Biochemist: The target is a DUF4325 domain-containing protein from Fusobacteriaceae: MTIKIINFIEHGPEVLFNKISENLKKKKNIILDFHSLESLNYGFLEESIGKLLDSYTFEALQFKITFKNVDVGIKEMLAKIIKEKSL

The starting binder is an antibody Fv: VH: QVQLVQSGAEVKKPGASVKVSCKASGYNATKAMIHWVRQAPGQGLEWVGWIIINDGIIFYAQKFRGRVTMTRDTSISTAYMELSRLRSDDTAVYYCARVVAVSDGVLKMYWGRGTLVTVSS VL: QAVLTQPPSVSGAPGQRVTISCTGSSSNIGGGYRVHWYQQLPGTAPKLLIYGDNKRASGVPDRFSGSKSGTSASLAITGLQAEDEADYYCQSFDRSRDGNVFGGGTQLTVL

Structure prediction before any mutation:
């Protein structure tokens, strides 16, 4: 399942979180495609992808989720979220 | 069955280095995030850092930066913690630990049995 | 000096309710970072008890609960049992230390 992040910006982080969570519960492999995004609000990432770390370990997410087309600034934000929220 | 097996006790002199191993087995062991936590005799818990076995991503506690090195061997799903320039106050039990999602929204943490490192003249 | 402050000891009789406090600051609990709780029985490795402020780890009975408000967190144990006699630690992330920090620990005695 490919989820294009740009299609969720206007709908908010909770809609993206729910979409990812539903596919994880169905045991589907997920591609998170950051195409066309040069920057992204840190709070959006924290409340969508980061919120997954409340219920999943990062190692479990790595098995199910592939990140594609991630700009360096977004990579740095994701790394910070992982460091701060990983149990 | 998820398990963490640590190397045996070590006795070191001040100024030496020690390298402790933690072999992960069971579900998804090659991608495990391994925390290192130490506990000096009669004292509380102190976080040392973590390493992800799969890709070697590391995060060290500020106190140990410059003295701690964490490495891994993906072929045997093993994490290592090396502490250099040992002092007597580095005497502690060193634990490795791993968190696993055992179902949606439910976590369980697995711990090694601990490795006693004694630093004495 | 532990970054998170816990009482050194608490006690209760079987069947009673006890609470263990964990006081932090704006750089950790007060900054919105999650609080986790660990139980350590004598001579054993710690065990994850509560994570994400108020979620029970696998196999933890519902008489254990966690809460968080402001810069502080609390672990509550109801229906106190003899096997609950242990050391308890809180843990959070601390922004100023760029890492995980523990409380000093609380020794629970069951009378």
């Amino acid at each position: 399942m490919t989820i294009k992040i740009i299609n969720f910006i206007e709908h908010g982080p909770e809609v993206l979180f729910n979409k990812i969570s539903e596919n994880l519960k169905k045991k589907k492999n997920i591609i998170l495609d950051f195409h066309s995004l040069e920057s992204l609000n840190y709070g959006f990432l924290e409340e969508s992808i980061g919120k997954l770390l409340d219920s999943y370990t990062f190692e479990a997410l790595q098995f199910k989720i592939t990140f594609k087309n991630v700009d360096v600034g977004i990579k740095e934000m994701l790394a910070k979220i992982i460091k701060e929220k990983s149990l | 069955q998820v398990q963490l097996v640590q190397s045996g006790a070590e006795v070191k002199k001040p100024g030496a280095s020690v390298k402790v191993s933690c072999k992960a087995s069971g579900y998804n062991a090659t991608k495990a995030m391994i925390h290192w936590v130490r506990q000096a005799p009669g004292q509380g818990l102190e976080w040392v850092g973590w390493i992800i076995i799969n890709d070697g991503i590391i995060f060290y506690a500020q106190k140990f930066r410059g003295r701690v090195t964490m490495t891994r061997d993906t072929s045997i799903s093993t994490a290592y913690m090396e502490l250099s320039r040992l002092r007597s106050d580095d005497t502690a039990v060193y634990y490795c630990a791993r968190v696993v999602a055992v179902s949606d929204g439910v976590l369980k943490m697995y711990w090694g049995r601990g490795t006693l490192v004694t630093v004495s003249s | 000096q532990a970054v998170l402050t816990q009482p050194p000891s608490v006690s209760g009789a079987p069947g009673q309710r006890v609470t263990i406090s964990c006081t932090g600051s704006s750089s950790n609990i007060g900054g919105g970072y999650r609080v986790h709780w660990y139980q350590q029985l004598p001579g054993t490795a710690p065990k994850l008890l509560i994570y994400g402020d108020n979620k029970r780890a696998s196999g933890v009975p519902d008489r254990f609960s966690g809460s968080k408000s402001g810069t502080s967190a609390s672990l509550a144990i109801t229906g106190l049992q003899a096997e609950d006699e242990a050391d308890y630690y809180c843990q959070s992330f601390d922004r100023s230390r760029d890492g995980n920090v523990f409380g000093g620990g609380t020794q629970l005695t069951v009378l």

Where do they meet?

Structural biologist: At a patch of target helices and loops. I mark binder residues HC for the heavy chain and LC for the light, numbered sequentially along each chain. HC Met33 and HC Ile52 rest on target Phe58, while HC Trp50 and HC Phe59 lie against target Lys83. The light chain reaches target Asp54, Glu84 and Leu87. All structures and binding effects here are computed, and only experiments could confirm them.

Biochemist: Each variant is compared with the parent, the best design so far. What does HC N28M do?

Structural biologist: HC Asn28, in CDR-H1, only grazes target Glu59, Ala60 and Phe63. The variant is level with the parent by the score. Methionine settles against target Phe63, a reasonable partner for a nonpolar side chain, but the contact brings no clear advantage and the edit is dropped.

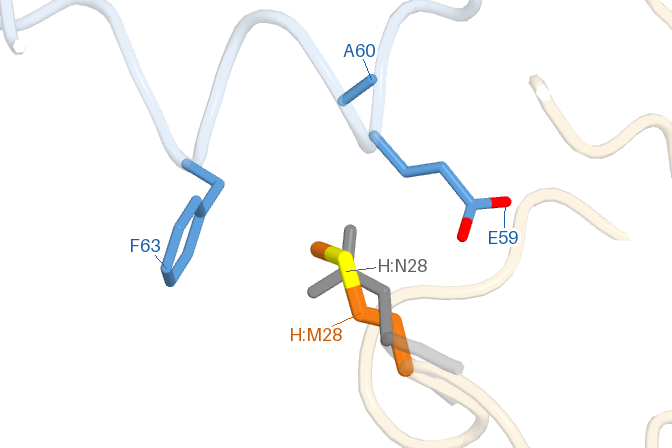
HC N28M beside target Glu59, Ala60 and Phe63, with the old side chain gray, the new one orange and target residues blue. The close-ups each come from a single predicted structure, whose polar contacts are dashed; the discussion ignores those that don't recur across predictions.

Biochemist: What about HC W50Y?

Structural biologist: HC Trp50, in CDR-H2, leans on target Lys83. The calculation has no real preference, so tryptophan stays. The smaller tyrosine just brushes target Ile82 and Lys83, suggesting that close packing here is not critical in this parent.

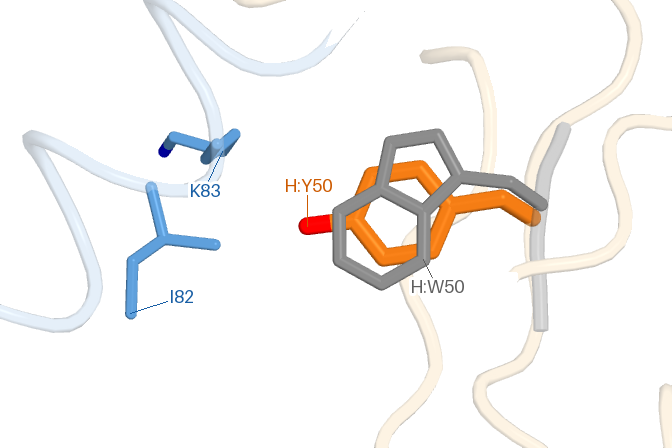
HC W50Y with target Ile82 and Lys83.

Biochemist: And LC Y33W?

Structural biologist: LC Tyr33, in CDR-L1, lies against target Glu84. Predicted binding is essentially unchanged, and the parent stands. Tryptophan covers the same glutamate, while LC Arg95 ends up near the similarly charged target Lys80. A larger ring apparently offers this acidic neighbor nothing extra.

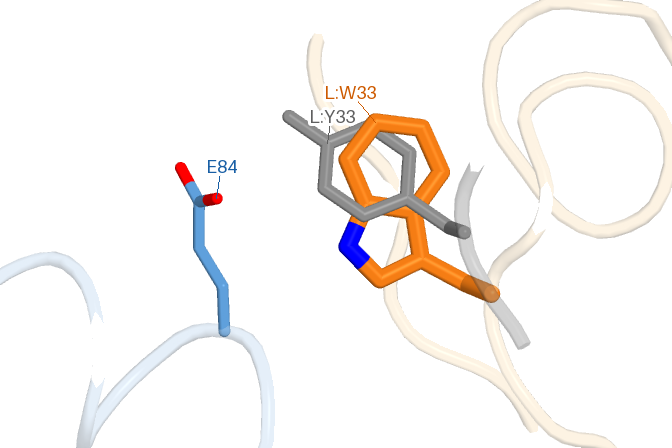
LC Y33W with target Glu84.

Biochemist: How does LC K55R fare?

Structural biologist: LC Lys55, in CDR-L2, hydrogen-bonds to the backbone of target Asp54. The variant scores about the same and is set aside. Arginine keeps that bond, packs against the aspartate and adds a hydrogen bond to target Ser55. The new bond may merely replace one with water.

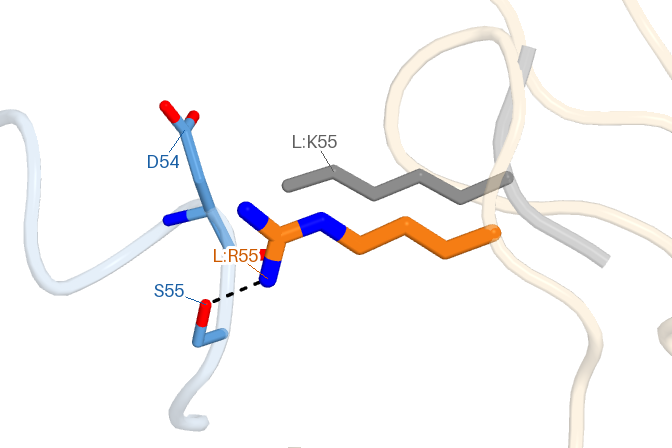
LC K55R with target Asp54 and Ser55.

Biochemist: What happens with LC Y33G?

Structural biologist: This removes the ring resting on target Glu84. The calculation rates it alongside the parent, which is retained. Glycine has no lasting contact with the target, but LC Arg95 gains a salt bridge to target Glu46. Either the ring contributes little or that bridge compensates.

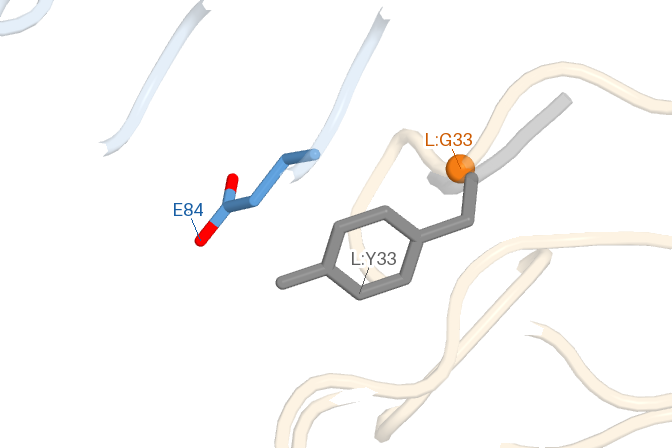
LC Y33G with target Glu84.

Biochemist: And HC I52F?

Structural biologist: HC Ile52, in CDR-H2, sits against target Phe58. The edit is neutral by the score and is not kept. Phenylalanine reaches both target Phe58 and Ile82, but HC Met33 loses its own contact with target Phe58, so one hydrophobic contact may simply be traded for another.

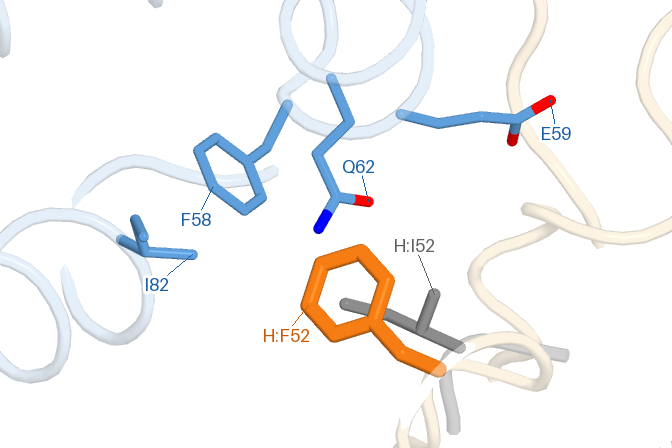
HC I52F with target Phe58, Glu59, Gln62 and Ile82.

Biochemist: What does HC A101P do?

Structural biologist: HC Ala101, in CDR-H3, only skims target Ser55 and Thr57. The variant is strongly favored by the calculation and becomes the parent. The binder shifts, bringing proline, HC Tyr27 and HC Asn28 against target Phe63, while the backbone of HC Lys31 hydrogen-bonds to target Gln62.

The move costs the hydrogen bond from HC His35 to the target Leu87 backbone, the salt bridge from HC Arg98 to target Glu59, and the contact of HC Val99 with target Thr57. Proline probably stiffens the loop and gives the target's aromatic ring a nonpolar surface to rest on.

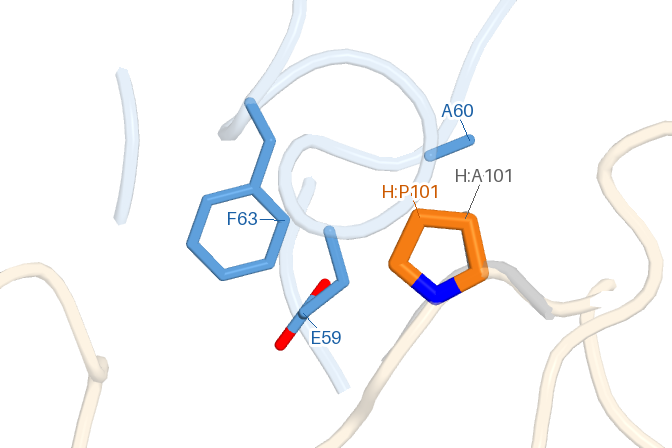
HC A101P with target Glu59, Ala60 and Phe63, the old binder superimposed on the new pose.

Biochemist: How about HC L107T?

Structural biologist: In this parent, HC Leu107 of CDR-H3 presses against target Glu59 and Ala60. The edit is predicted to impair binding severely, so leucine stays. Threonine makes only glancing contact with target Thr57 and Leu87. HC Met33 and HC His35 lose target Glu59, and HC Lys31 loses target Phe63, although HC Val99 and HC Pro101 find new packing. A short, polar side chain likely cannot fill the space that leucine occupies.

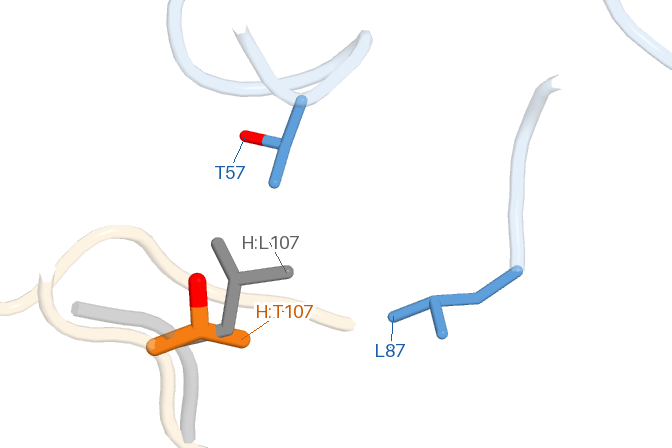
HC L107T with target Thr57 and Leu87, the old binder superimposed on the new pose.

Biochemist: What about HC D55T together with LC Y33R?

Structural biologist: HC Asp55, in CDR-H2, hydrogen-bonds through its backbone to target Lys75, and LC Tyr33 rests on target Glu84. The pair is superior by the score, and both edits carry forward. Threonine preserves the backbone bond, while the new arginine and LC Arg95 both form salt bridges to target Glu84. Charge pairing is a plausible reason, consistent with tryptophan and glycine making no difference at LC position 33, but neither edit is tested alone.

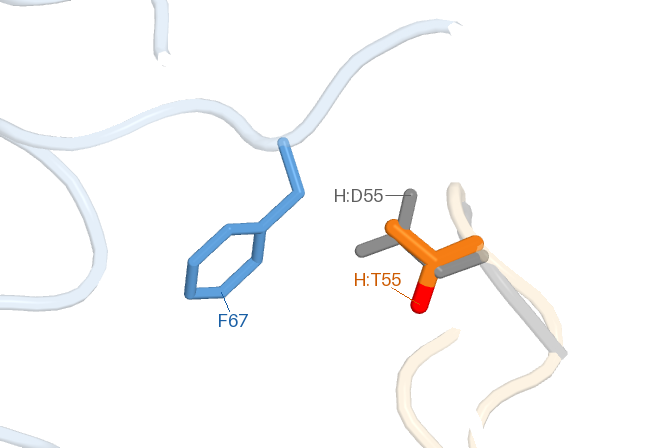
HC D55T with target Phe67.

Biochemist: And HC M33H?

Structural biologist: HC Met33, in CDR-H1, nestles against target Phe58, Glu59 and Ser86. The calculation strongly disfavors this variant, and methionine remains. Histidine retains only target Phe58, and HC His35 loses its hydrogen bond to target Glu59. LC Arg34 is no longer near the positive target Lys85, but any relief is insufficient. A rigid, polar ring probably fits this space less well than flexible methionine.

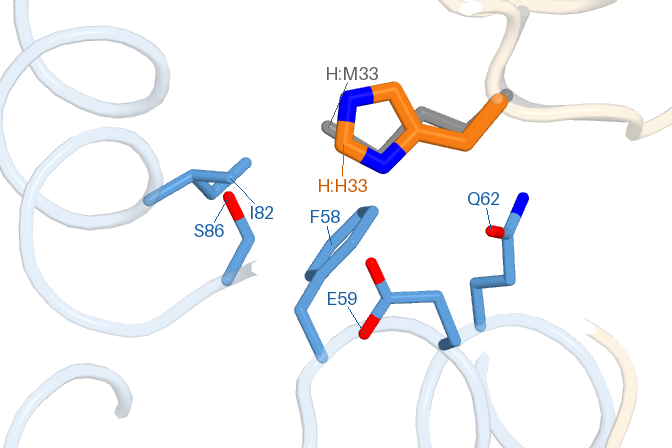
HC M33H with target Phe58, Glu59, Gln62, Ile82 and Ser86.

Biochemist: What comes of HC F59Y with LC N100M?

Structural biologist: HC Phe59, in CDR-H2, lies along target Lys83, and LC Asn100, in CDR-L3, hydrogen-bonds to the backbone of target Leu87. Together the edits leave predicted binding about where it was, and neither is kept.

Tyrosine adds packing on target Ala79 and a hydrogen bond to target Lys83. Methionine packs against target Leu87, whose backbone now bonds to HC His35, while HC Arg72 comes near the positive target Lys75. Gains and costs may cancel, though the two edits cannot be separated.

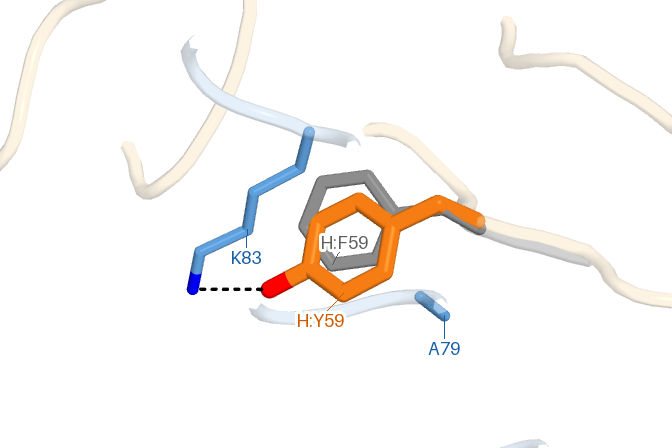
HC F59Y with target Ala79 and Lys83.

Biochemist: How does HC T55P compare?

Structural biologist: HC Thr55 has the backbone hydrogen bond to target Lys75. The score is effectively a tie, so threonine stays. Proline keeps the bond and touches target Phe67, Val70 and Lys75, while HC Arg98 and HC Val100 meet target Phe63. The contacts do not explain why this extra packing earns nothing.

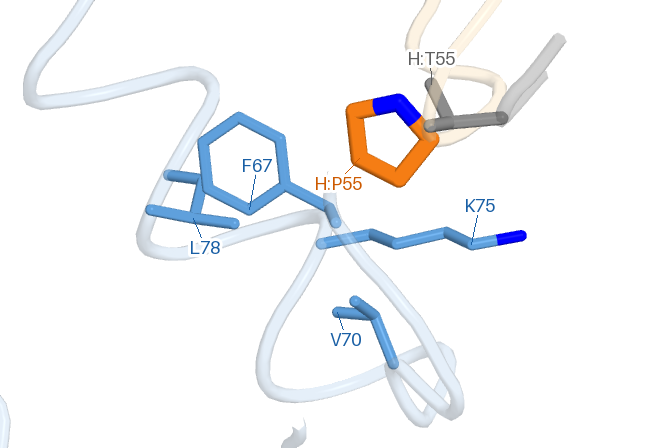
HC T55P with target Phe67, Val70, Lys75 and Leu78.

Biochemist: And HC A32Q?

Structural biologist: HC Ala32, in CDR-H1, scarcely reaches target Gln62 and Phe63. The edit is predicted to improve binding and joins the parent. Glutamine hydrogen-bonds to target Gln62 and lies against target Phe63. The backbones of HC Met33 and HC Val99 now bond to target Gln62 in place of HC Lys31, and HC His35 packs against target Leu87. The longer side chain seems to fill a gap while its amide helps satisfy the target's.

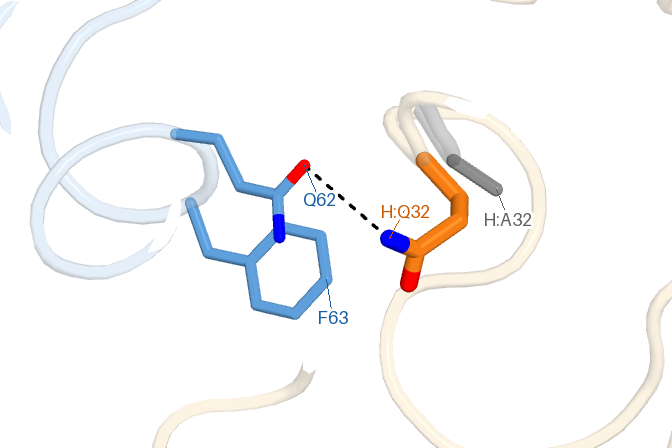
HC A32Q with target Gln62 and Phe63.

Biochemist: What does HC I57H do?

Structural biologist: HC Ile57, in CDR-H2, sits on a target helix at Lys75, Leu78 and Ala79. The variant is far inferior by the score and is discarded. Histidine finds no stable contact and the binder shifts, separating HC Tyr27 from target Phe63, and HC Gln32 from target Gln62 and Phe63. New contacts, including a salt bridge from LC Arg33 to target Glu46, do not compensate. Isoleucine likely serves as a hydrophobic anchor for the pose.

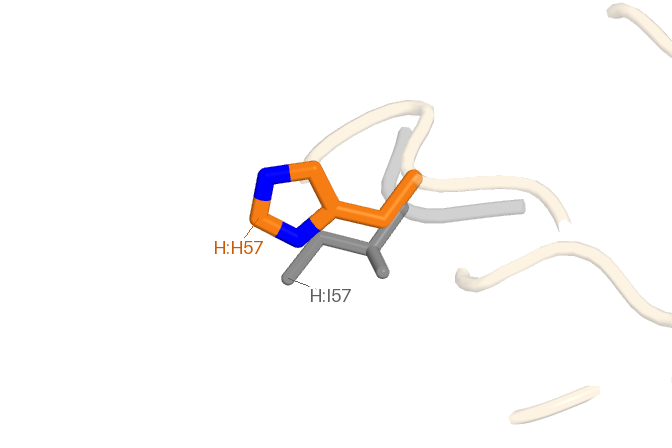
HC I57H, with the old binder superimposed on the new pose.

Biochemist: What about HC M33E?

Structural biologist: HC Met33 now touches target Phe58 and Ser86, and its backbone bonds to target Gln62. This edit is heavily disfavored by the calculation, so the parent stands. The complex cannot be modelled reliably enough to describe new contacts. Placing a negative charge beside target Phe58 and Glu59 is probably costly, and the histidine result likewise suggests a need for nonpolar packing.

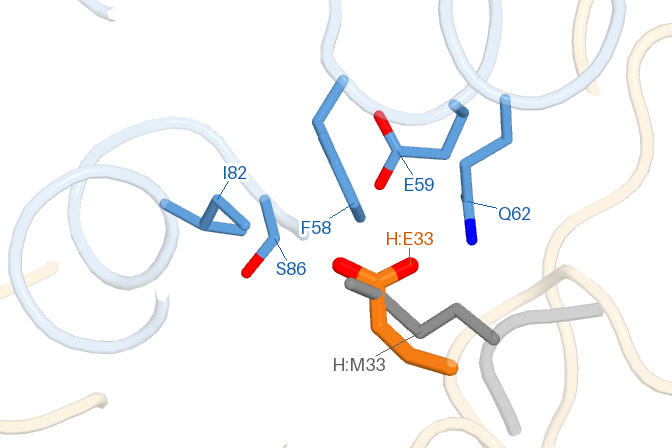
HC M33E with target Phe58, Glu59, Gln62, Ile82 and Ser86.

Biochemist: And LC R95N?

Structural biologist: LC Arg95, in CDR-L3, packs against target Glu84 and forms a salt bridge with it. Predicted binding hardly moves, and arginine is retained. Asparagine has no persistent target contact, and HC His35 loses its packing on target Leu87. The bridge looks dispensable, perhaps because LC Arg33 already pairs with that glutamate.

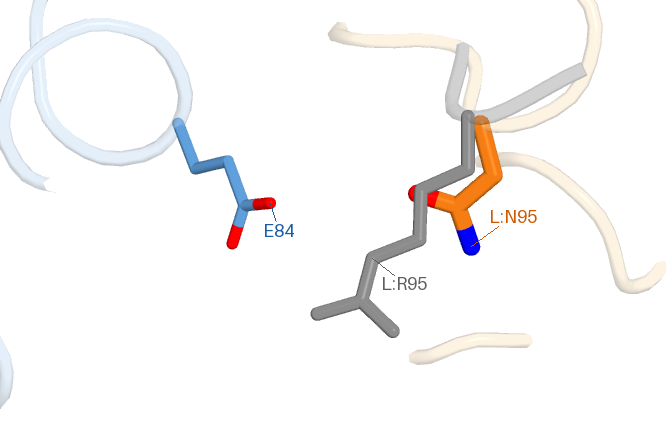
LC R95N with target Glu84.

Biochemist: Which design is best overall?

Structural biologist: The one carrying HC A32Q, HC D55T, HC A101P and LC Y33R. It is far superior to the start by the score, and its interface is predicted with confidence.

Its sequence is: VH: QVQLVQSGAEVKKPGASVKVSCKASGYNATKQMIHWVRQAPGQGLEWVGWIIINTGIIFYAQKFRGRVTMTRDTSISTAYMELSRLRSDDTAVYYCARVVPVSDGVLKMYWGRGTLVTVSS VL: QAVLTQPPSVSGAPGQRVTISCTGSSSNIGGGRRVHWYQQLPGTAPKLLIYGDNKRASGVPDRFSGSKSGTSASLAITGLQAEDEADYYCQSFDRSRDGNVFGGGTQLTVL

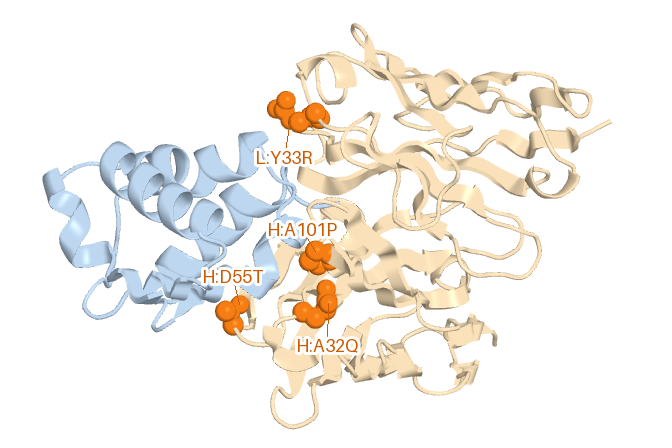
The final complex, with the target pale blue, the binder pale orange and side chains that differ from the start as orange spheres.

Biochemist: So what does this target want from a binder?

Structural biologist: The predictions favor close packing around target Phe63 and hydrogen bonds to target Gln62, supplied by proline at HC 101 and glutamine at HC 32. They also favor nonpolar side chains in supporting positions: HC Met33 on target Phe58, HC Ile57 on the helix around target Leu78, and HC Leu107 by target Ala60. Arginine at LC 33, facing target Glu84, is favored in combination with threonine at HC 55.

The calculation argues against histidine or glutamate at HC 33, histidine at HC 57 and threonine at HC 107, all of which put polar groups where hydrophobic ones sit. Extra contacts alone, as at HC 28, HC 52 or LC 55, do not ensure better predicted binding.